Mutating a minibinder against a tetratricopeptide repeat protein

The surface covered on this target, a tetratricopeptide repeat protein, was mostly helical: a largely nonpolar face of a helix near the N-terminus, parts of neighbouring helices, and loops near both ends of the chain. The 70-residue binder lay across it with its beta strands and adjoining loops. All structures and outcomes here are computed predictions, with no experimental test behind them.

Target sequence: MAEQQEQVAPDAMMTRIGQVVMLHHGGDREEARGRFLDLWAEIGEDGDPLHRCTLAHYMADTQDDPSDELAWDLRALSAAEELSDERVAEHHQSLAMRAFYPSLHLNLAADYVKLGRSEAARSHLRRARSSVGALGDDSYGDGIRAAIGRLELRLDGDGSPGEGSGPHGPDGPGGETLGPPRQRP

Starting binder: SSFWIMEVERISKKEFDKLKKLALKLGGKYDEEFESLVFPDSSKNEVVRLYETPKGEFFVLRLRNLNKRR

Backbone model:
Amino acid sequence: MAEQQEQVAPDAMMTRIGQVVMLHHGGDREEARGRFLDLWAEIGEDGDPLHRCTLAHYMADTQDDPSDELAWDLRALSAAEELSDERVAEHHQSLAMRAFYPSLHLNLAADYVKLGRSEAARSHLRRARSSVGALGDDSYGDGIRAAIGRLELRLDGDGSPGEGSGPHGPDGPGGETLGPPRQRP
Amino acid sequence: SSFWIMEVERISKKEFDKLKKLALKLGGKYDEEFESLVFPDSSKNEVVRLYETPKGEFFVLRLRNLNKRR
Repeated sequence: MAEQQEQVAPDAMMTRIGQVVMLHHGGDREEARGRFLDLWAEIGEDGDPLHRCTLAHYMADTQDDPSDELAWDLRALSAAEELSDERVAEHHQSLAMRAFYPSLHLNLAADYVKLGRSEAARSHLRRARSSVGALGDDSYGDGIRAAIGRLELRLDGDGSPGEGSGPHGPDGPGGETLGPPRQRP
Repeated sequence: SSFWIMEVERISKKEFDKLKKLALKLGGKYDEEFESLVFPDSSKNEVVRLYETPKGEFFVLRLRNLNKRR
């Protein structure tokens, strides 16, 4: 008597995106970038905004040029904003999407720091801070709060980007918890 | 329409081995298409995939379906 598979079938596109992320983490950054581009084209402009947000977020991690990294992080935020309008009505299913906003804005803040745009970085960092209420009291939420604090300290100090405070490990939003994580070094 | 959230996490061999044991208890199966050991975690409405790369790295991919009011 198969206990009917009430399980909802897994999202194949999300699985394919995840496999490319693993390829990137394994050191094949150029190949990961190419595969992300293929998936991006397959998804299309009218495709599922969750797929677009997720892919764009991880694609930013593969970029060598900070301007390209920023462009992909902006695409991720844009796709997430499409989801927020539709997902607010689906309140009990929006919890993990709410957790996306702190990491999305934190990534943008970090990108703007790399580009020497401190005011834009501060603006996004404030948005990341103001949205942390959606994070749990778990290791992911702690990691995001810590990364926000480190960047706030960097921007409040002499504003000297690139000093040897190169954060390691989870200097991006925690790479081992909920939300679209950045690469762990 | 389904809303899936995806997380990828690098994990230790020790944690990987723990998750493999859990997969066996939860009816995990090897998925040839995605080359991963997959098992459901119905307590969180997740599908969990375990990967071991040729370089000996271990990853867990979690897919959570947010649209489960079916």

The first mutant was R49S, in strand 4, where the binder's arginine rested against target Thr15. It was predicted to bind about as well as the starting design, which was kept. Serine only grazed target Thr15, Gln19 and Met22, the binder shifted, and its Phe34 lost a backbone hydrogen bond to Gln19. The contacts did not explain why this cost so little.

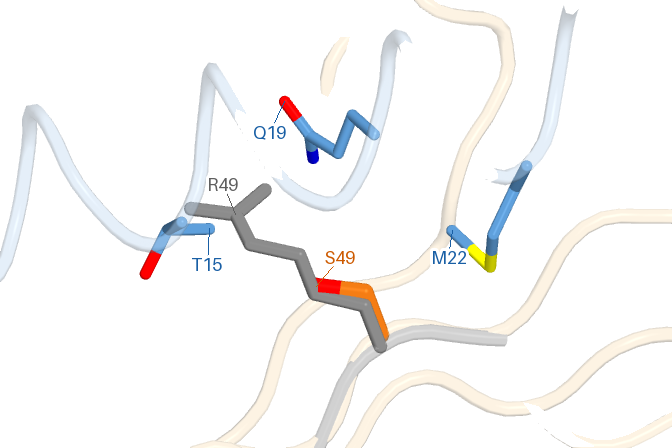
R49S near target Thr15, Gln19 and Met22, with the old binder overlaid on the new pose, the old side chain gray, the new one orange and target residues blue. These views use one predicted model apiece and draw its polar contacts as dashes; only those that persist from model to model count as bonds in the text.

F3I/R69L changed two binder loop residues: Phe3, which touched target Leu50, and Arg69, which had no stable partner. Predicted binding hardly changed, and neither mutation was kept. In a shifted pose, Ile3 met target Gln93 and Ala96 while Leu69 stayed unengaged, so one modest contact seemed to have replaced another.

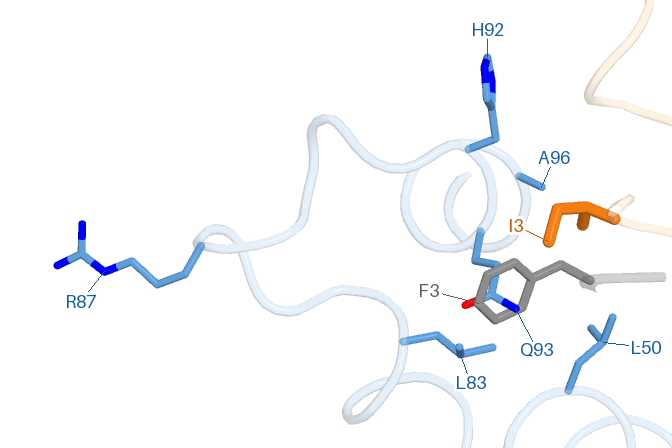
F3I with target Leu50, Gln93 and Ala96.

L63H replaced a strand 5 leucine lying against target Pro10 and Met14. The mutant was expected to be a comparable binder and was set aside. Histidine retained both partners and added target Thr15, although binder Leu61 lost target Met22. The ring could apparently stand in for leucine's packing.

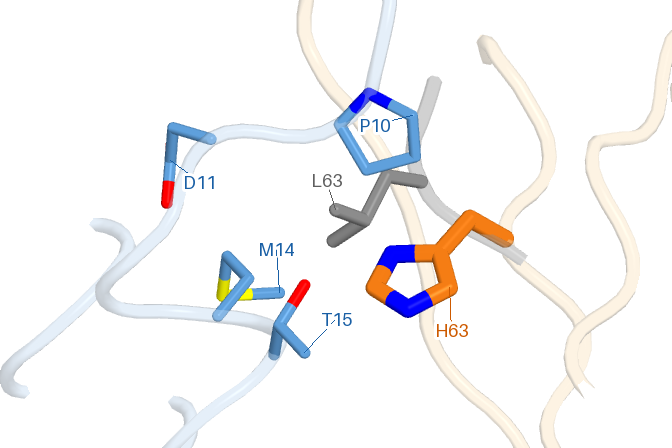
L63H with target Pro10, Met14 and Thr15.

F34T altered a loop residue that covered target Ala12, Thr15, Arg16 and Gln19 and hydrogen-bonded to Gln19 through its backbone. This mutant was predicted to bind far worse and was dropped. It could not be placed reliably on the target. A short threonine probably could not span successive helical turns as the aromatic ring had.

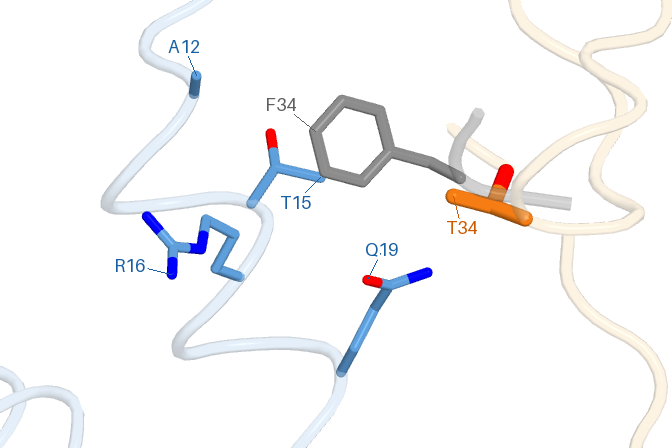
F34T overlaid on the earlier pose, beside target Ala12, Thr15, Arg16 and Gln19.

In strand 1, M6L exchanged a methionine that contacted target Ile17, Gly18 and Tyr58. Predicted to bind far better, it became the best design so far. Leucine held those contacts, added target Met14 and Thr54, and made a backbone hydrogen bond to Tyr58. Its branched, less flexible side chain likely fitted this hydrophobic patch between helices more snugly.

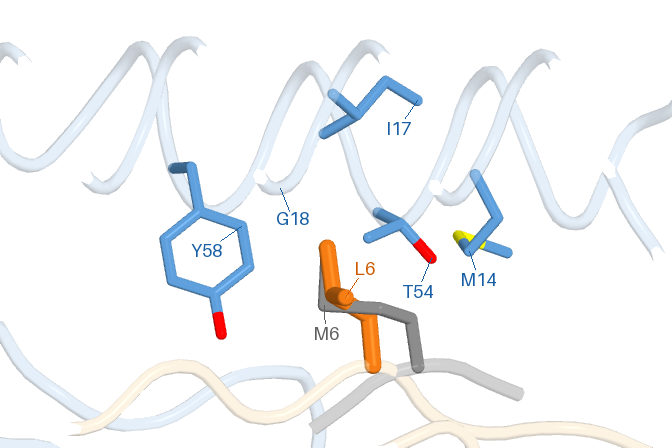
M6L among target Met14, Ile17, Gly18, Thr54 and Tyr58.

F3I/E7M was made on the M6L design, where binder Phe3 touched target Leu50, Leu83, Gln93, Ala96 and Met97, and Glu7 in strand 1 just brushed target Tyr58. There was no appreciable change in predicted binding, so the pair was left out. Met7 reached target Tyr140, but Ile3 lacked the Leu83 contact and binder Leu6 lost target Met14. Gains and losses may have cancelled.

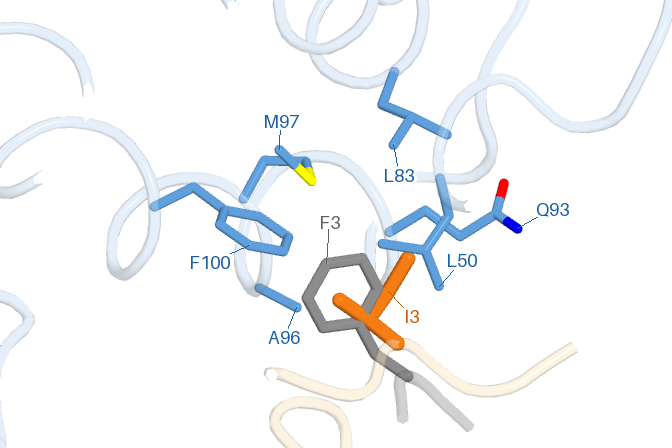
F3I with target Leu50, Leu83, Gln93, Ala96 and Met97.

L61Y put tyrosine in strand 5, where leucine sat over target Gly18. The result was expected to be a much weaker binder and was discarded. Tyrosine touched target Gly18 and Met22, but the pose moved, binder Val8 came off Gly18, and Phe34 lost target Thr15 and its bond to Gln19. Glycine lets a sheet approach a helix closely, and the bulky ring may have wedged them apart.

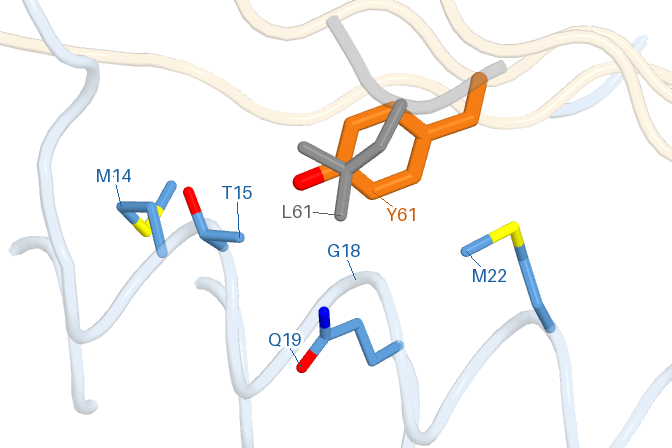
L61Y with target Gly18, Gln19 and Met22.

W4Y/L61M changed that same leucine over target Gly18, along with Trp4 in strand 1, which only skimmed target Met14 and Leu50. This combination was predicted to bind better and joined M6L in the best design so far. Tyr4 met target Phe100 and Pro181, and Met61 touched Gly18 and Gln19. The binder resettled, bringing its Ile5 onto target Met14 and Ile17 and its Phe3 onto Asp11. Flexible methionine may fit where tyrosine did not, but neither mutation was tried alone, so the credit could not be assigned.

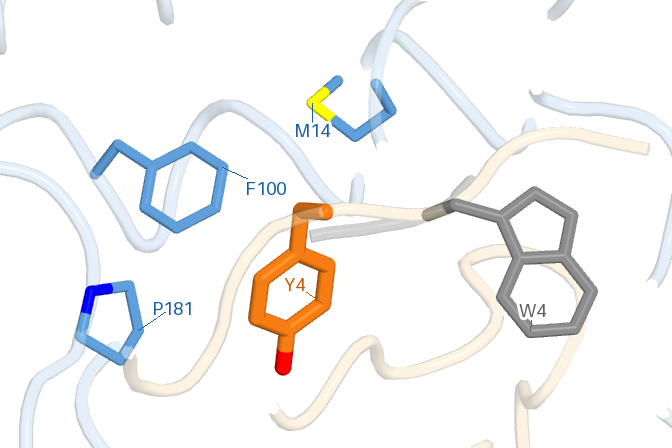
W4Y with target Met14, Phe100 and Pro181.

P40Y replaced a strand 3 proline that by then had no consistent target contact. Expected binding stayed level, and proline was retained. Tyrosine reached target Val8, while a shift returned binder Phe3 to target Leu50, Gln93 and Met97 and took Ile5 off Met14 and Ile17. This looked like an even trade.

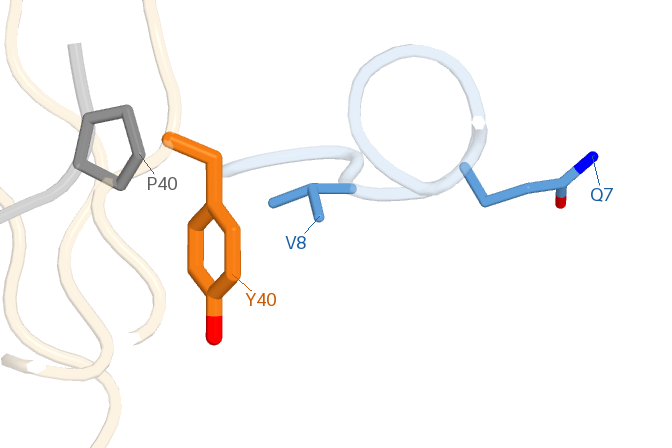
P40Y beside target Gln7 and Val8.

I5V shortened the strand 1 isoleucine nestled against target Met14, Ile17, Thr54 and Tyr58. The mutant was predicted to bind worse and was not kept. Valine touched only target Phe100, and in the altered pose binder Val8 and Arg10 lost hydrogen bonds to target His25. Valine was perhaps too short to hold the old site and offered little at the new one.

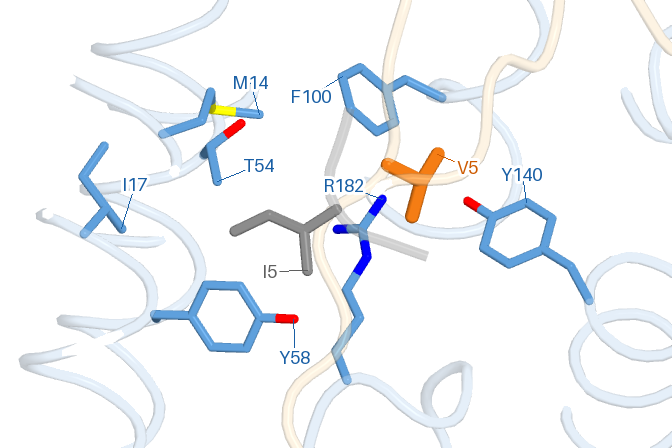
I5V with target Met14, Ile17, Thr54, Tyr58 and Phe100.

F3I was then tried alone, with the loop phenylalanine now lying against target Asp11. It was predicted to bind neither better nor worse and was not adopted. Isoleucine made only glancing contact with target Leu50, and the binder moved so that its Val47 met target Val8. As in the paired mutants, the ring appeared dispensable.

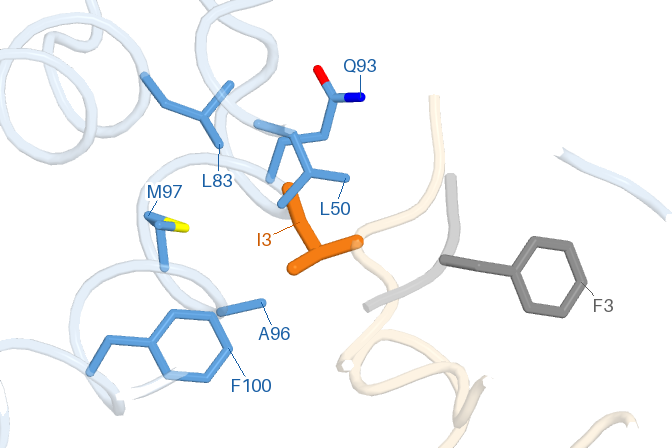
F3I near target Leu50, Gln93 and Met97, with the old binder overlaid on the new pose.

Y51L removed a strand 4 tyrosine that lay against target Gln19 and Met22 and hydrogen-bonded to Gln19. Predicted binding fell sharply, so tyrosine stayed. No dependable bound arrangement emerged. Leucine has neither the flat ring nor the hydroxyl, and the site may depend on both.

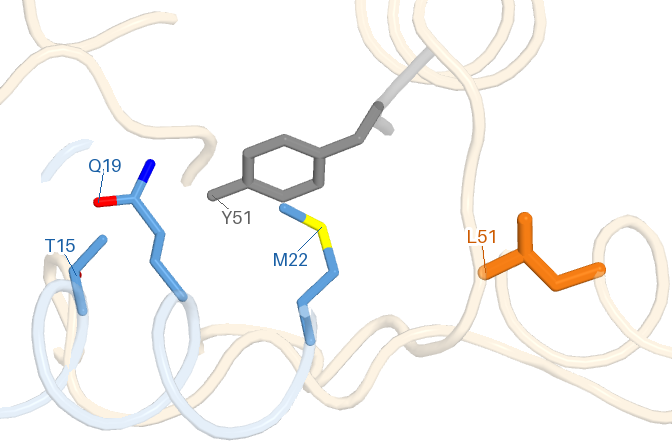
Y51L overlaid on the earlier pose, beside target Thr15, Gln19 and Met22.

I5Q put glutamine in place of the isoleucine contacting target Met14, Ile17, Thr54 and Tyr58. Expected to be a stronger binder, it became the best design so far. The pose changed, with Gln5 lying against target Phe100 and hydrogen-bonding to the backbone of Leu178 and Pro180, while binder Phe3 regained target Leu50, Leu83 and Gln93. Valine had also ended up at Phe100, so the likely difference was glutamine's reach and its amide, which could engage the target's C-terminal loop.

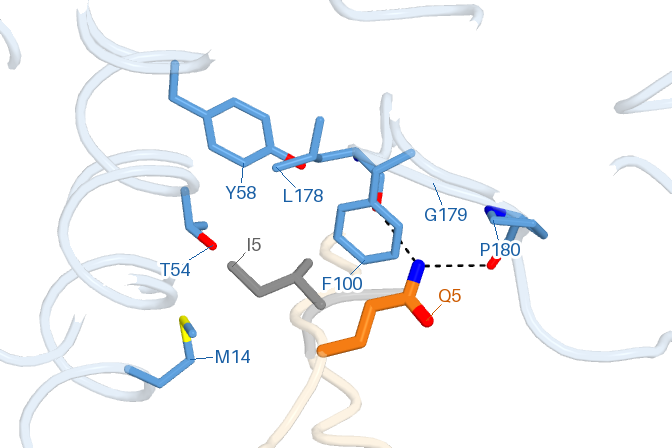
I5Q with target Phe100, Leu178 and Pro180.

L6N/N67Y changed binder Leu6, seated among target Met14, Ile17, Gly18, Thr54 and Tyr58, and loop residue Asn67, which touched and hydrogen-bonded to target His92. The pair was predicted to bind far worse and was rejected. Its position on the target was too uncertain to assign contacts. Burying a polar asparagine in the hydrophobic patch was a plausible cause, though N67Y may have contributed.

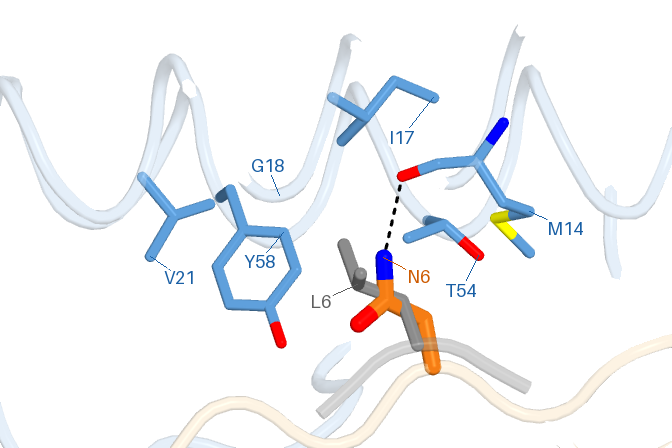
L6N with target Met14, Ile17, Gly18, Thr54 and Tyr58.

V8T swapped a methyl for a hydroxyl on the strand 1 valine facing target Gly18 and Val21. A weaker binder was expected, and valine was retained. Threonine kept both partners, while binder Met61 gained target Met22 and binder Arg49 lost a hydrogen bond to the backbone of target Val8. With shape nearly unchanged, the likely cost was shielding a hydroxyl from water against a nonpolar surface.

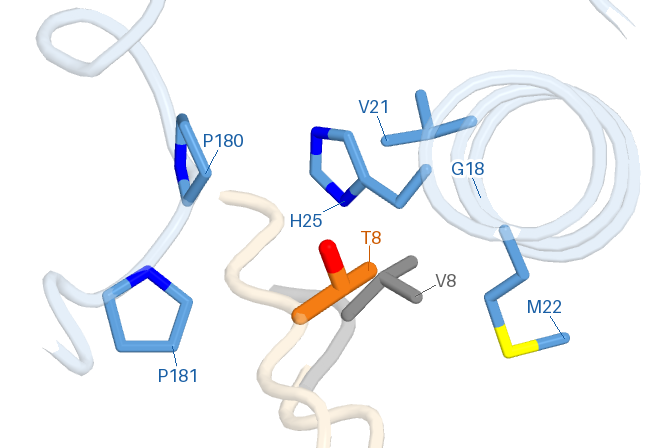
V8T with target Gly18, Val21 and Met22.

L63Q replaced the strand 5 leucine resting on target Met14. It was predicted to bind worse and was not carried forward. Glutamine still touched Met14 and hydrogen-bonded to target Thr15 and the Asp11 backbone, but the binder shifted, its Phe3 leaving target Leu50, Leu83 and Gln93 for Thr54, His57 and Tyr58. Since histidine had been tolerated here in the starting design, the rearrangement may have mattered more than polarity itself.

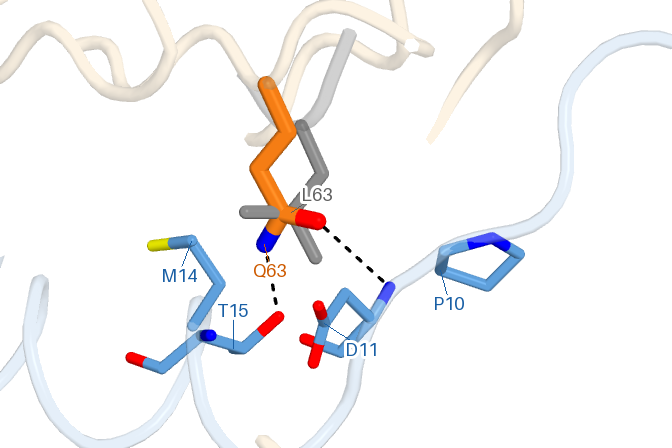
L63Q with target Asp11, Met14 and Thr15.

The best design overall was W4Y/I5Q/M6L/L61M, which had a confidently modelled interface and was predicted to bind far better than the start.

Final binder: SSFYQLEVERISKKEFDKLKKLALKLGGKYDEEFESLVFPDSSKNEVVRLYETPKGEFFVMRLRNLNKRR

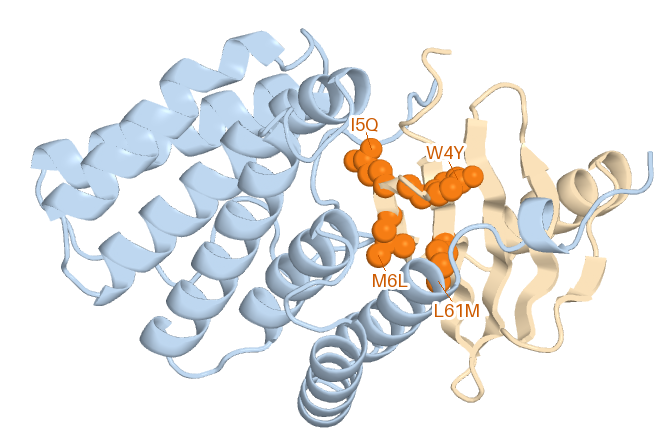
The final complex, with the target pale blue, the binder pale orange and the W4Y/I5Q/M6L/L61M side chains as orange spheres.

For this target, the predictions favored a close, nonpolar fit around its Gly18: leucine at binder position 6 reaching toward target Thr54 and Tyr58, valine at 8, and methionine at 61, the last supported only together with tyrosine at 4. Around that core they favored aromatic residues, binder Phe34 along the helix and Tyr51 at target Gln19 and Met22, plus glutamine at 5 to bond with the backbone of the target's C-terminal loop. Leucine or histidine suited binder position 63, while the mutations tried at 3, 7, 40, 49 and 69 made little difference. The predictions argued against shrinking the aromatics at 34 and 51, a bulky ring at 61, valine at 5, and polar side chains at 8 and probably 6. They also disfavored glutamine at 63, where new hydrogen bonds came with a displaced binder.